Researcher: The target is a cohesin domain-containing protein from an uncultured Gemmatimonadota bacterium: MSITSFWHKTPRLRAARLLLAASVLALGACTDKGDSVAGIPRGAADGLYPQIVVSGAASTADLKLSLLRKPAGVMLGSYQGELSYDPAVLTLEQSSLPAGVEGVVNDEVAGKVRFVASAVEGVGEVPLLSIRFARRGAVDSKSFAVSFEEVSAAEDFTDLTPLVYGGAPAVSVTSR

The starting nanobody, numbered sequentially, is: EVQLVESGGGLVQAGGSLRLSCVASGIDFKRKILAWYRQPPGNERDWVATIVHKGTMDADSVKGRFTVSRDNAKNTLYLQMNSLEPEDTATYYCWDFKNKIWGQGTLVTVSS

All structures and binding effects here are computed, not measured.

The first step gives the binder glycine in place of Asp58 and methionine in place of Phe97. In the target, Asp58 makes a backbone hydrogen bond with Arg114, and Phe97 rests against Glu102, Gly103 and Val104. What is the predicted consequence?

Modeller: Binding is predicted to weaken, so the starting design remains the baseline. Gly58 only grazes the target's Asn106 and Arg114, Met97 keeps just Glu102, and the binder's Lys54 loses its salt bridge to target Asp159. Either mutation could be responsible.

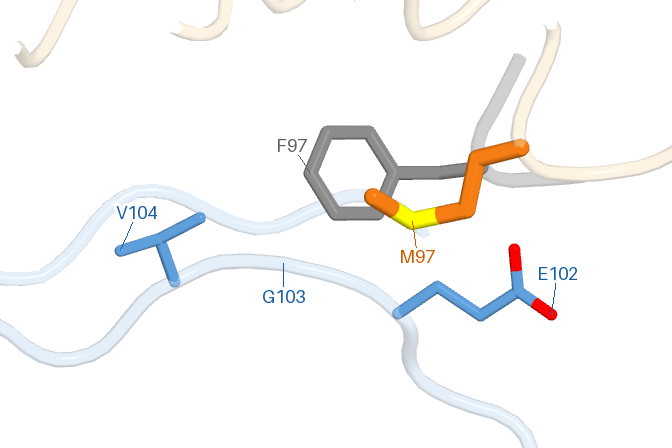
Methionine in place of Phe97 near target Glu102, Gly103 and Val104, with the old side chain gray, the new orange and target residues blue. Here and below, any dashes link polar atoms that lie close in one sampled model; only those that persist from model to model count as bonds in the text.

Researcher: In CDR2, Met57 lies against the target's Val104, Arg114, Phe115 and Val116. Would arginine in place of Met57 beat the baseline?

Modeller: Probably not; it is predicted to fall far short, with no reliable binding pose. A positive charge plausibly suits neither this largely hydrophobic patch nor the target's neighboring Arg114.

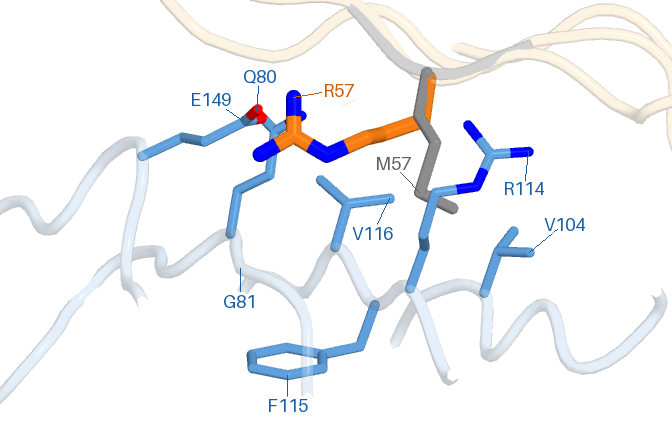
Arginine in place of Met57, overlaid on the earlier pose near target Val104, Arg114, Phe115 and Val116.

Researcher: Can methionine in place of Phe97 alone, changing the CDR3 contact with target residues 102 to 104, out-bind the baseline?

Modeller: No, it falls short in the prediction. Met97 touches only the target's Gly103, and the binder's Thr50, Lys54 and Met57 each lose a contact. A flat ring probably covers this strand better than a flexible chain.

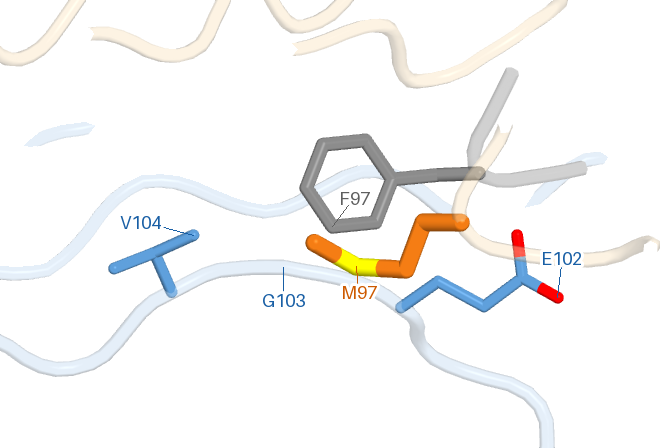
Methionine in place of Phe97, beside target Glu102, Gly103 and Val104.

Researcher: Val52 in CDR2 touches only the target's Val116. What does tyrosine in place of Val52 do?

Modeller: Predicted binding becomes much stronger, making this the baseline. Tyr52 keeps the target's Val116, reaches Ser78, and both contacts and hydrogen-bonds to Gln80 and Glu150. Its ring and hydroxyl seem suited to this partly polar surface. The binder's Lys54 trades its salt bridge for packing and a hydrogen bond to target Phe157's backbone.

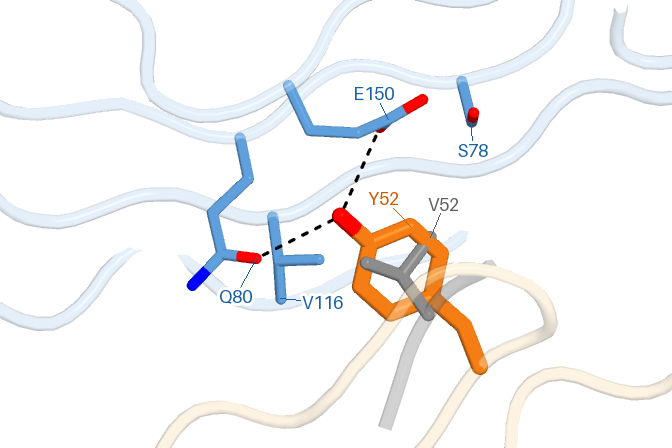
Tyrosine in place of Val52, among target Ser78, Gln80, Val116 and Glu150.

Researcher: Next come tryptophan in place of Phe97 and arginine in place of Lys98. Both old residues touch the target's Glu102, and Phe97 also covers Gly103 and Val104. Would this variant win?

Modeller: Probably not; predicted binding is far weaker, and no trustworthy pose emerges. Tryptophan may be too bulky, but this step cannot separate the mutations.

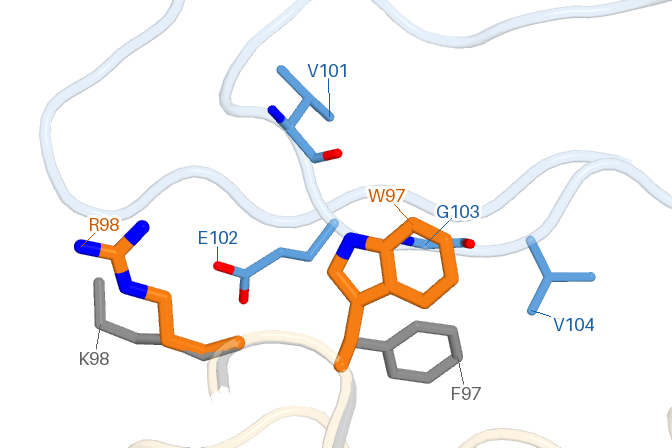
Tryptophan in place of Phe97 and arginine in place of Lys98, overlaid on the earlier pose near target Val101 to Val104.

Researcher: Take leucine in place of Tyr52 and leucine in place of Lys98. Tyr52 hydrogen-bonds to the target's Gln80 and Glu150, while Lys98 touches Glu102. Can this out-bind the baseline?

Modeller: No, it is expected to fall far short. Leu52 still touches the target's Gln80, Val116 and Glu150, but without hydrogen bonds, while Leu98 moves to Ser118, Ala119 and Val120. The missing hydroxyl is a plausible cause, though either mutation may contribute.

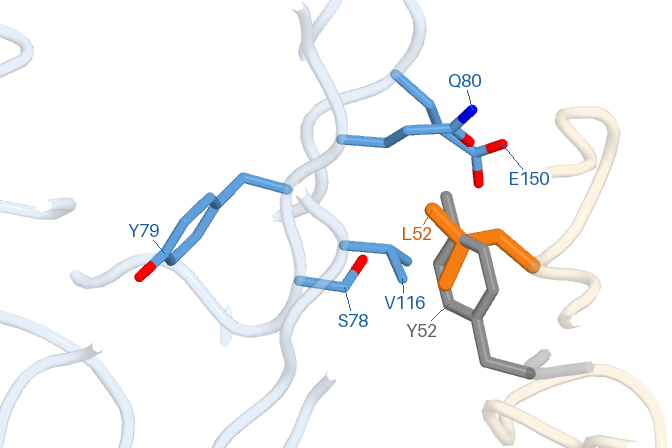
Leucine in place of Tyr52, near target Ser78, Gln80, Val116 and Glu150.

Researcher: What follows from just isoleucine in place of Tyr52, which spans the target's Ser78, Gln80, Val116 and Glu150?

Modeller: Modelled binding becomes much weaker. Ile52 touches only the target's Val116 and Glu150, both tyrosine hydrogen bonds vanish, and the binder's Lys54 leaves target Phe157. Hydrophobicity alone apparently cannot replace tyrosine's reach and polar tip.

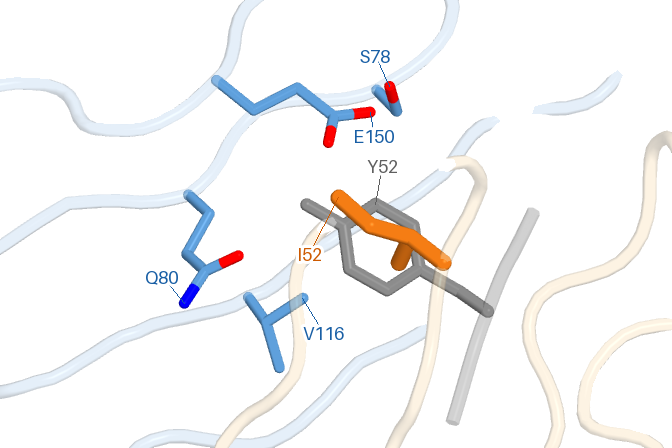
Isoleucine in place of Tyr52, near target Ser78, Gln80, Val116 and Glu150.

Researcher: Lys32 in CDR1 has no lasting target contact. Would arginine in place of Lys32 beat the baseline?

Modeller: Most likely, yes; it is predicted to bind better and becomes the baseline. Arg32 makes no lasting contact either, and the binder's Lys98 leaves target Glu102, so the contacts don't explain the gain.

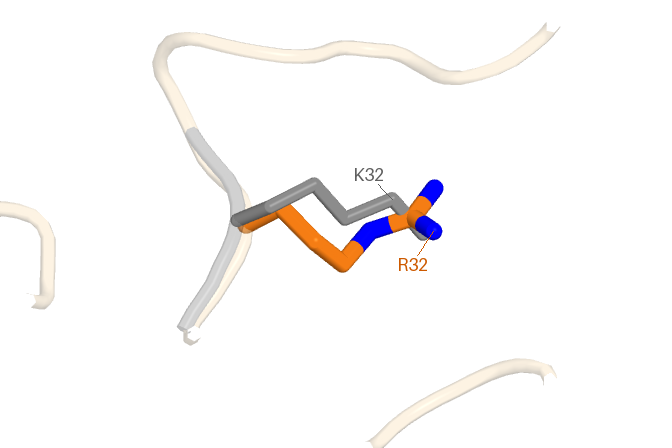
Arginine in place of Lys32, with no target residue close enough to draw.

Researcher: Lys98 now rests on the target's Val120. Can arginine in place of Lys98 do better?

Modeller: No, the prediction is a tie, so lysine stays. Arg98 touches the target's Glu102 instead, apparently an even trade.

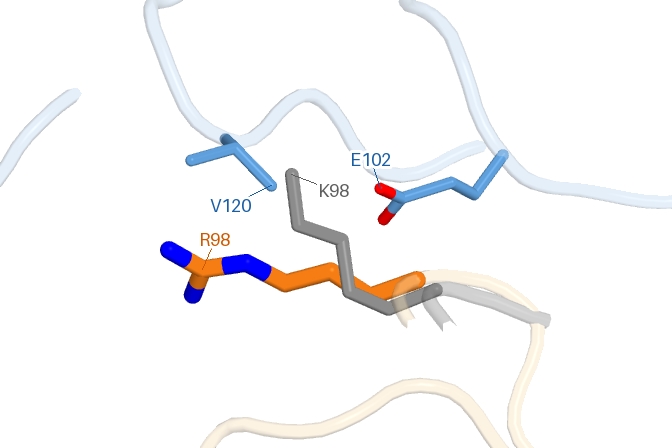
Arginine in place of Lys98, near target Glu102 and Val120.

Researcher: Arg31 in CDR1 touches the target's Phe157 and hydrogen-bonds to its Glu155 backbone. What effect has aspartate in place of Arg31?

Modeller: Essentially none on predicted binding, and the baseline stands. Asp31 loses the hydrogen bond and only brushes target Phe157, suggesting those contacts contribute little.

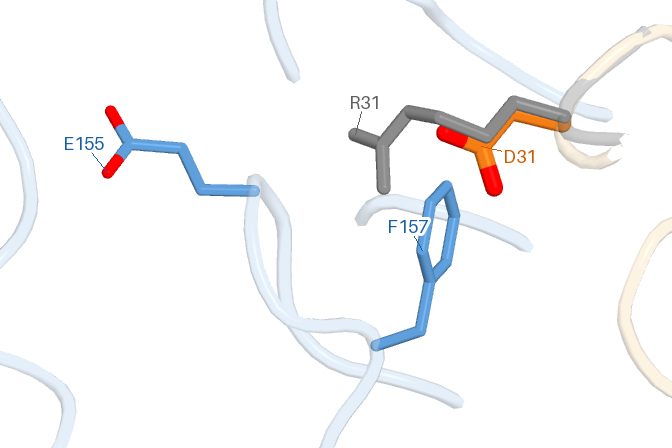
Aspartate in place of Arg31, near target Glu155 and Phe157.

Researcher: Now consider methionine in place of Ile33 with arginine in place of Lys98. Ile33 touches the target's Glu102 and Ser118, and Lys98 its Val120. Would the pair beat the baseline?

Modeller: Most likely, yes; predicted binding improves, and both mutations carry forward. Met33 adds the target's Gly103, Val116 and Ala117, while Arg98 keeps Val120 and forms a salt bridge with Glu102. The binder's Arg31 loses its hydrogen bond. Since Arg98 alone ties, methionine's longer reach probably matters, possibly in cooperation with the arginine.

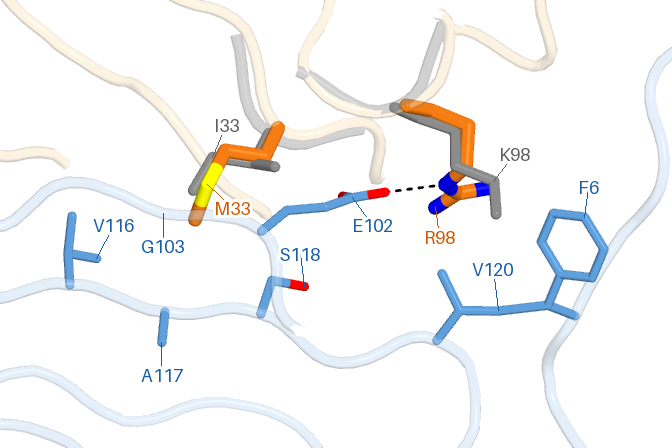
Methionine in place of Ile33 and arginine in place of Lys98, near target Glu102, Gly103, Val116 to Ser118 and Val120.

Researcher: Can isoleucine in place of Asp28 with leucine in place of Met57 out-bind that baseline? Asp28 has no stable contact; Met57 covers the target's Val104 and Arg114 to Val116.

Modeller: No, it falls far short in the model. Ile28 makes no stable contact, and Leu57 loses target Val104. Branched leucine may fit less well, but the CDR1 mutation could also contribute.

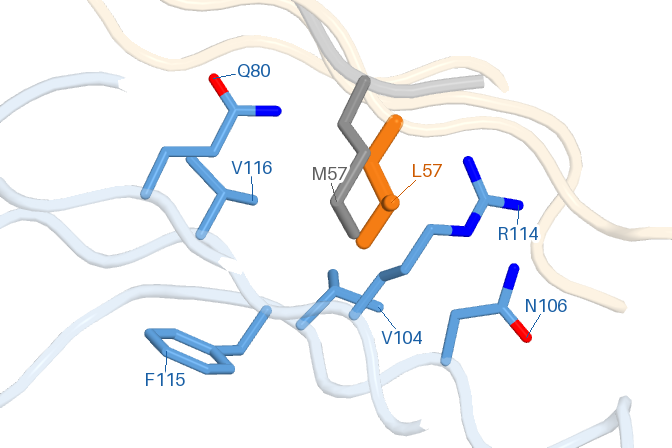
Leucine in place of Met57, near target Val104, Arg114, Phe115 and Val116.

Researcher: Arg31 now has no persistent target contact. What does tyrosine in place of Arg31 change?

Modeller: Predicted binding is about the same, so arginine stays. The ring finds no steady partner either.

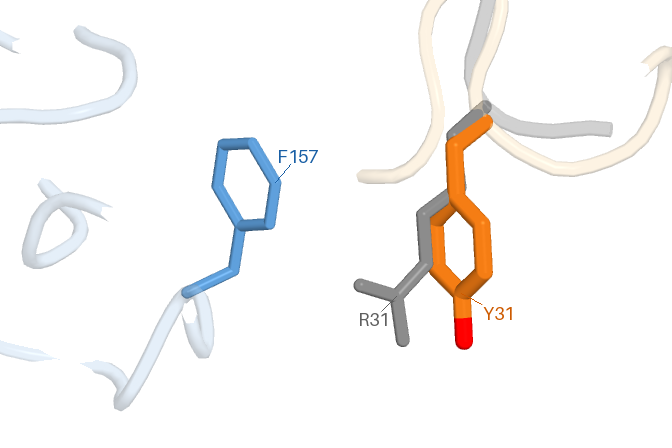
Tyrosine in place of Arg31, near target Phe157.

Researcher: Would isoleucine in place of Arg31, at that same unengaged position, beat the baseline?

Modeller: Probably not; they are predicted to be even. Ile31 forms no lasting contact, and the binder's Tyr52 loses its packing against target Gln80 without evident cost. Position 31 seems tolerant.

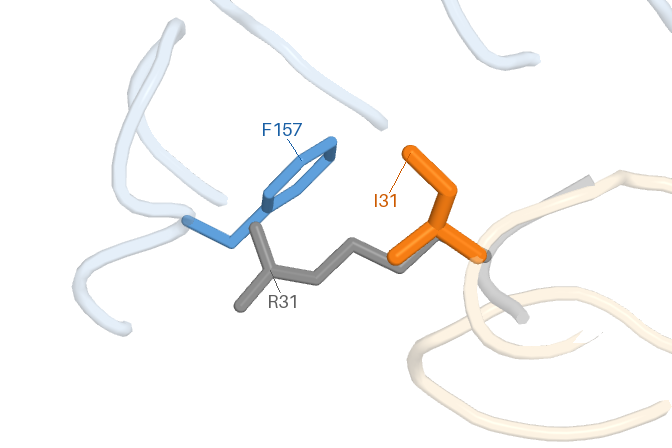
Isoleucine in place of Arg31, near target Phe157.

Researcher: Gly26 in CDR1 also lacks a regular target contact. Can alanine in place of Gly26 bind better?

Modeller: No, it ties computationally, and glycine stays. The added methyl group gains no lasting contact, which probably explains the tie.

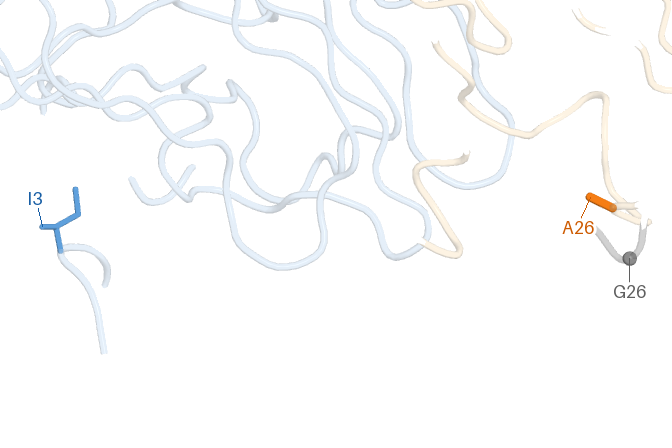
Alanine in place of Gly26, near target Ile3.

Researcher: What about valine in place of Ile27 with serine in place of Met57? Ile27 has no steady contact, while Met57 lies on the target's Val104 and Arg114 to Val116.

Modeller: Binding is expected to weaken, so neither is kept. Val27 stays unengaged. Ser57 hydrogen-bonds to the target's Gln80 and Arg114 but packs only against Val116. The new bonds may not repay the lost hydrophobic coverage, though Val27's share is unknown.

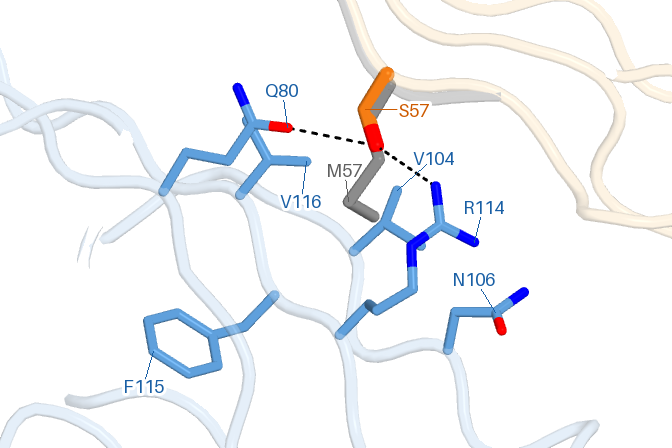
Serine in place of Met57, near target Gln80, Val104 and Arg114 to Val116.

Researcher: Which design is best overall?

Modeller: The one with Arg32, Met33, Tyr52 and Arg98, predicted to bind far better than the start, with a confidently modelled interface: EVQLVESGGGLVQAGGSLRLSCVASGIDFKRRMLAWYRQPPGNERDWVATIYHKGTMDADSVKGRFTVSRDNAKNTLYLQMNSLEPEDTATYYCWDFRNKIWGQGTLVTVSS

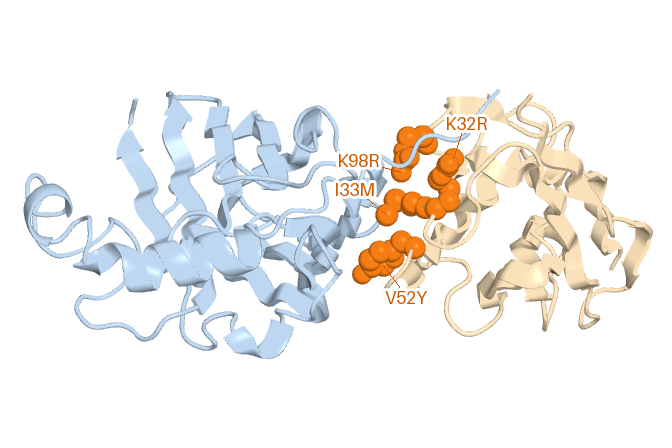
The final complex, with the target pale blue, the binder pale orange and side chains differing from the start as orange spheres.

Researcher: What does this target want from a binder?

Modeller: The predictions favor hydrophobic coverage of the target's strands around Val104 and Val116, supplied by the binder's flexible Met33 and Met57 and aromatic Phe97. Polar partners complete it: binder Tyr52 hydrogen-bonds to target Gln80 and Glu150, and binder Arg98 pairs with target Glu102, though it brings no gain alone. Binder Asp58 and Asp60 hold the target's Arg114 throughout the final pose, but neither is tested singly. Arginine is favored at binder position 32 for unclear reasons, while 26 and 31 tolerate the changes tried.

The predictions argue against aliphatic residues at binder position 52, arginine at 57 and methionine at 97. Leucine or serine at 57 and tryptophan at 97 also look risky, though each appears only alongside another mutation.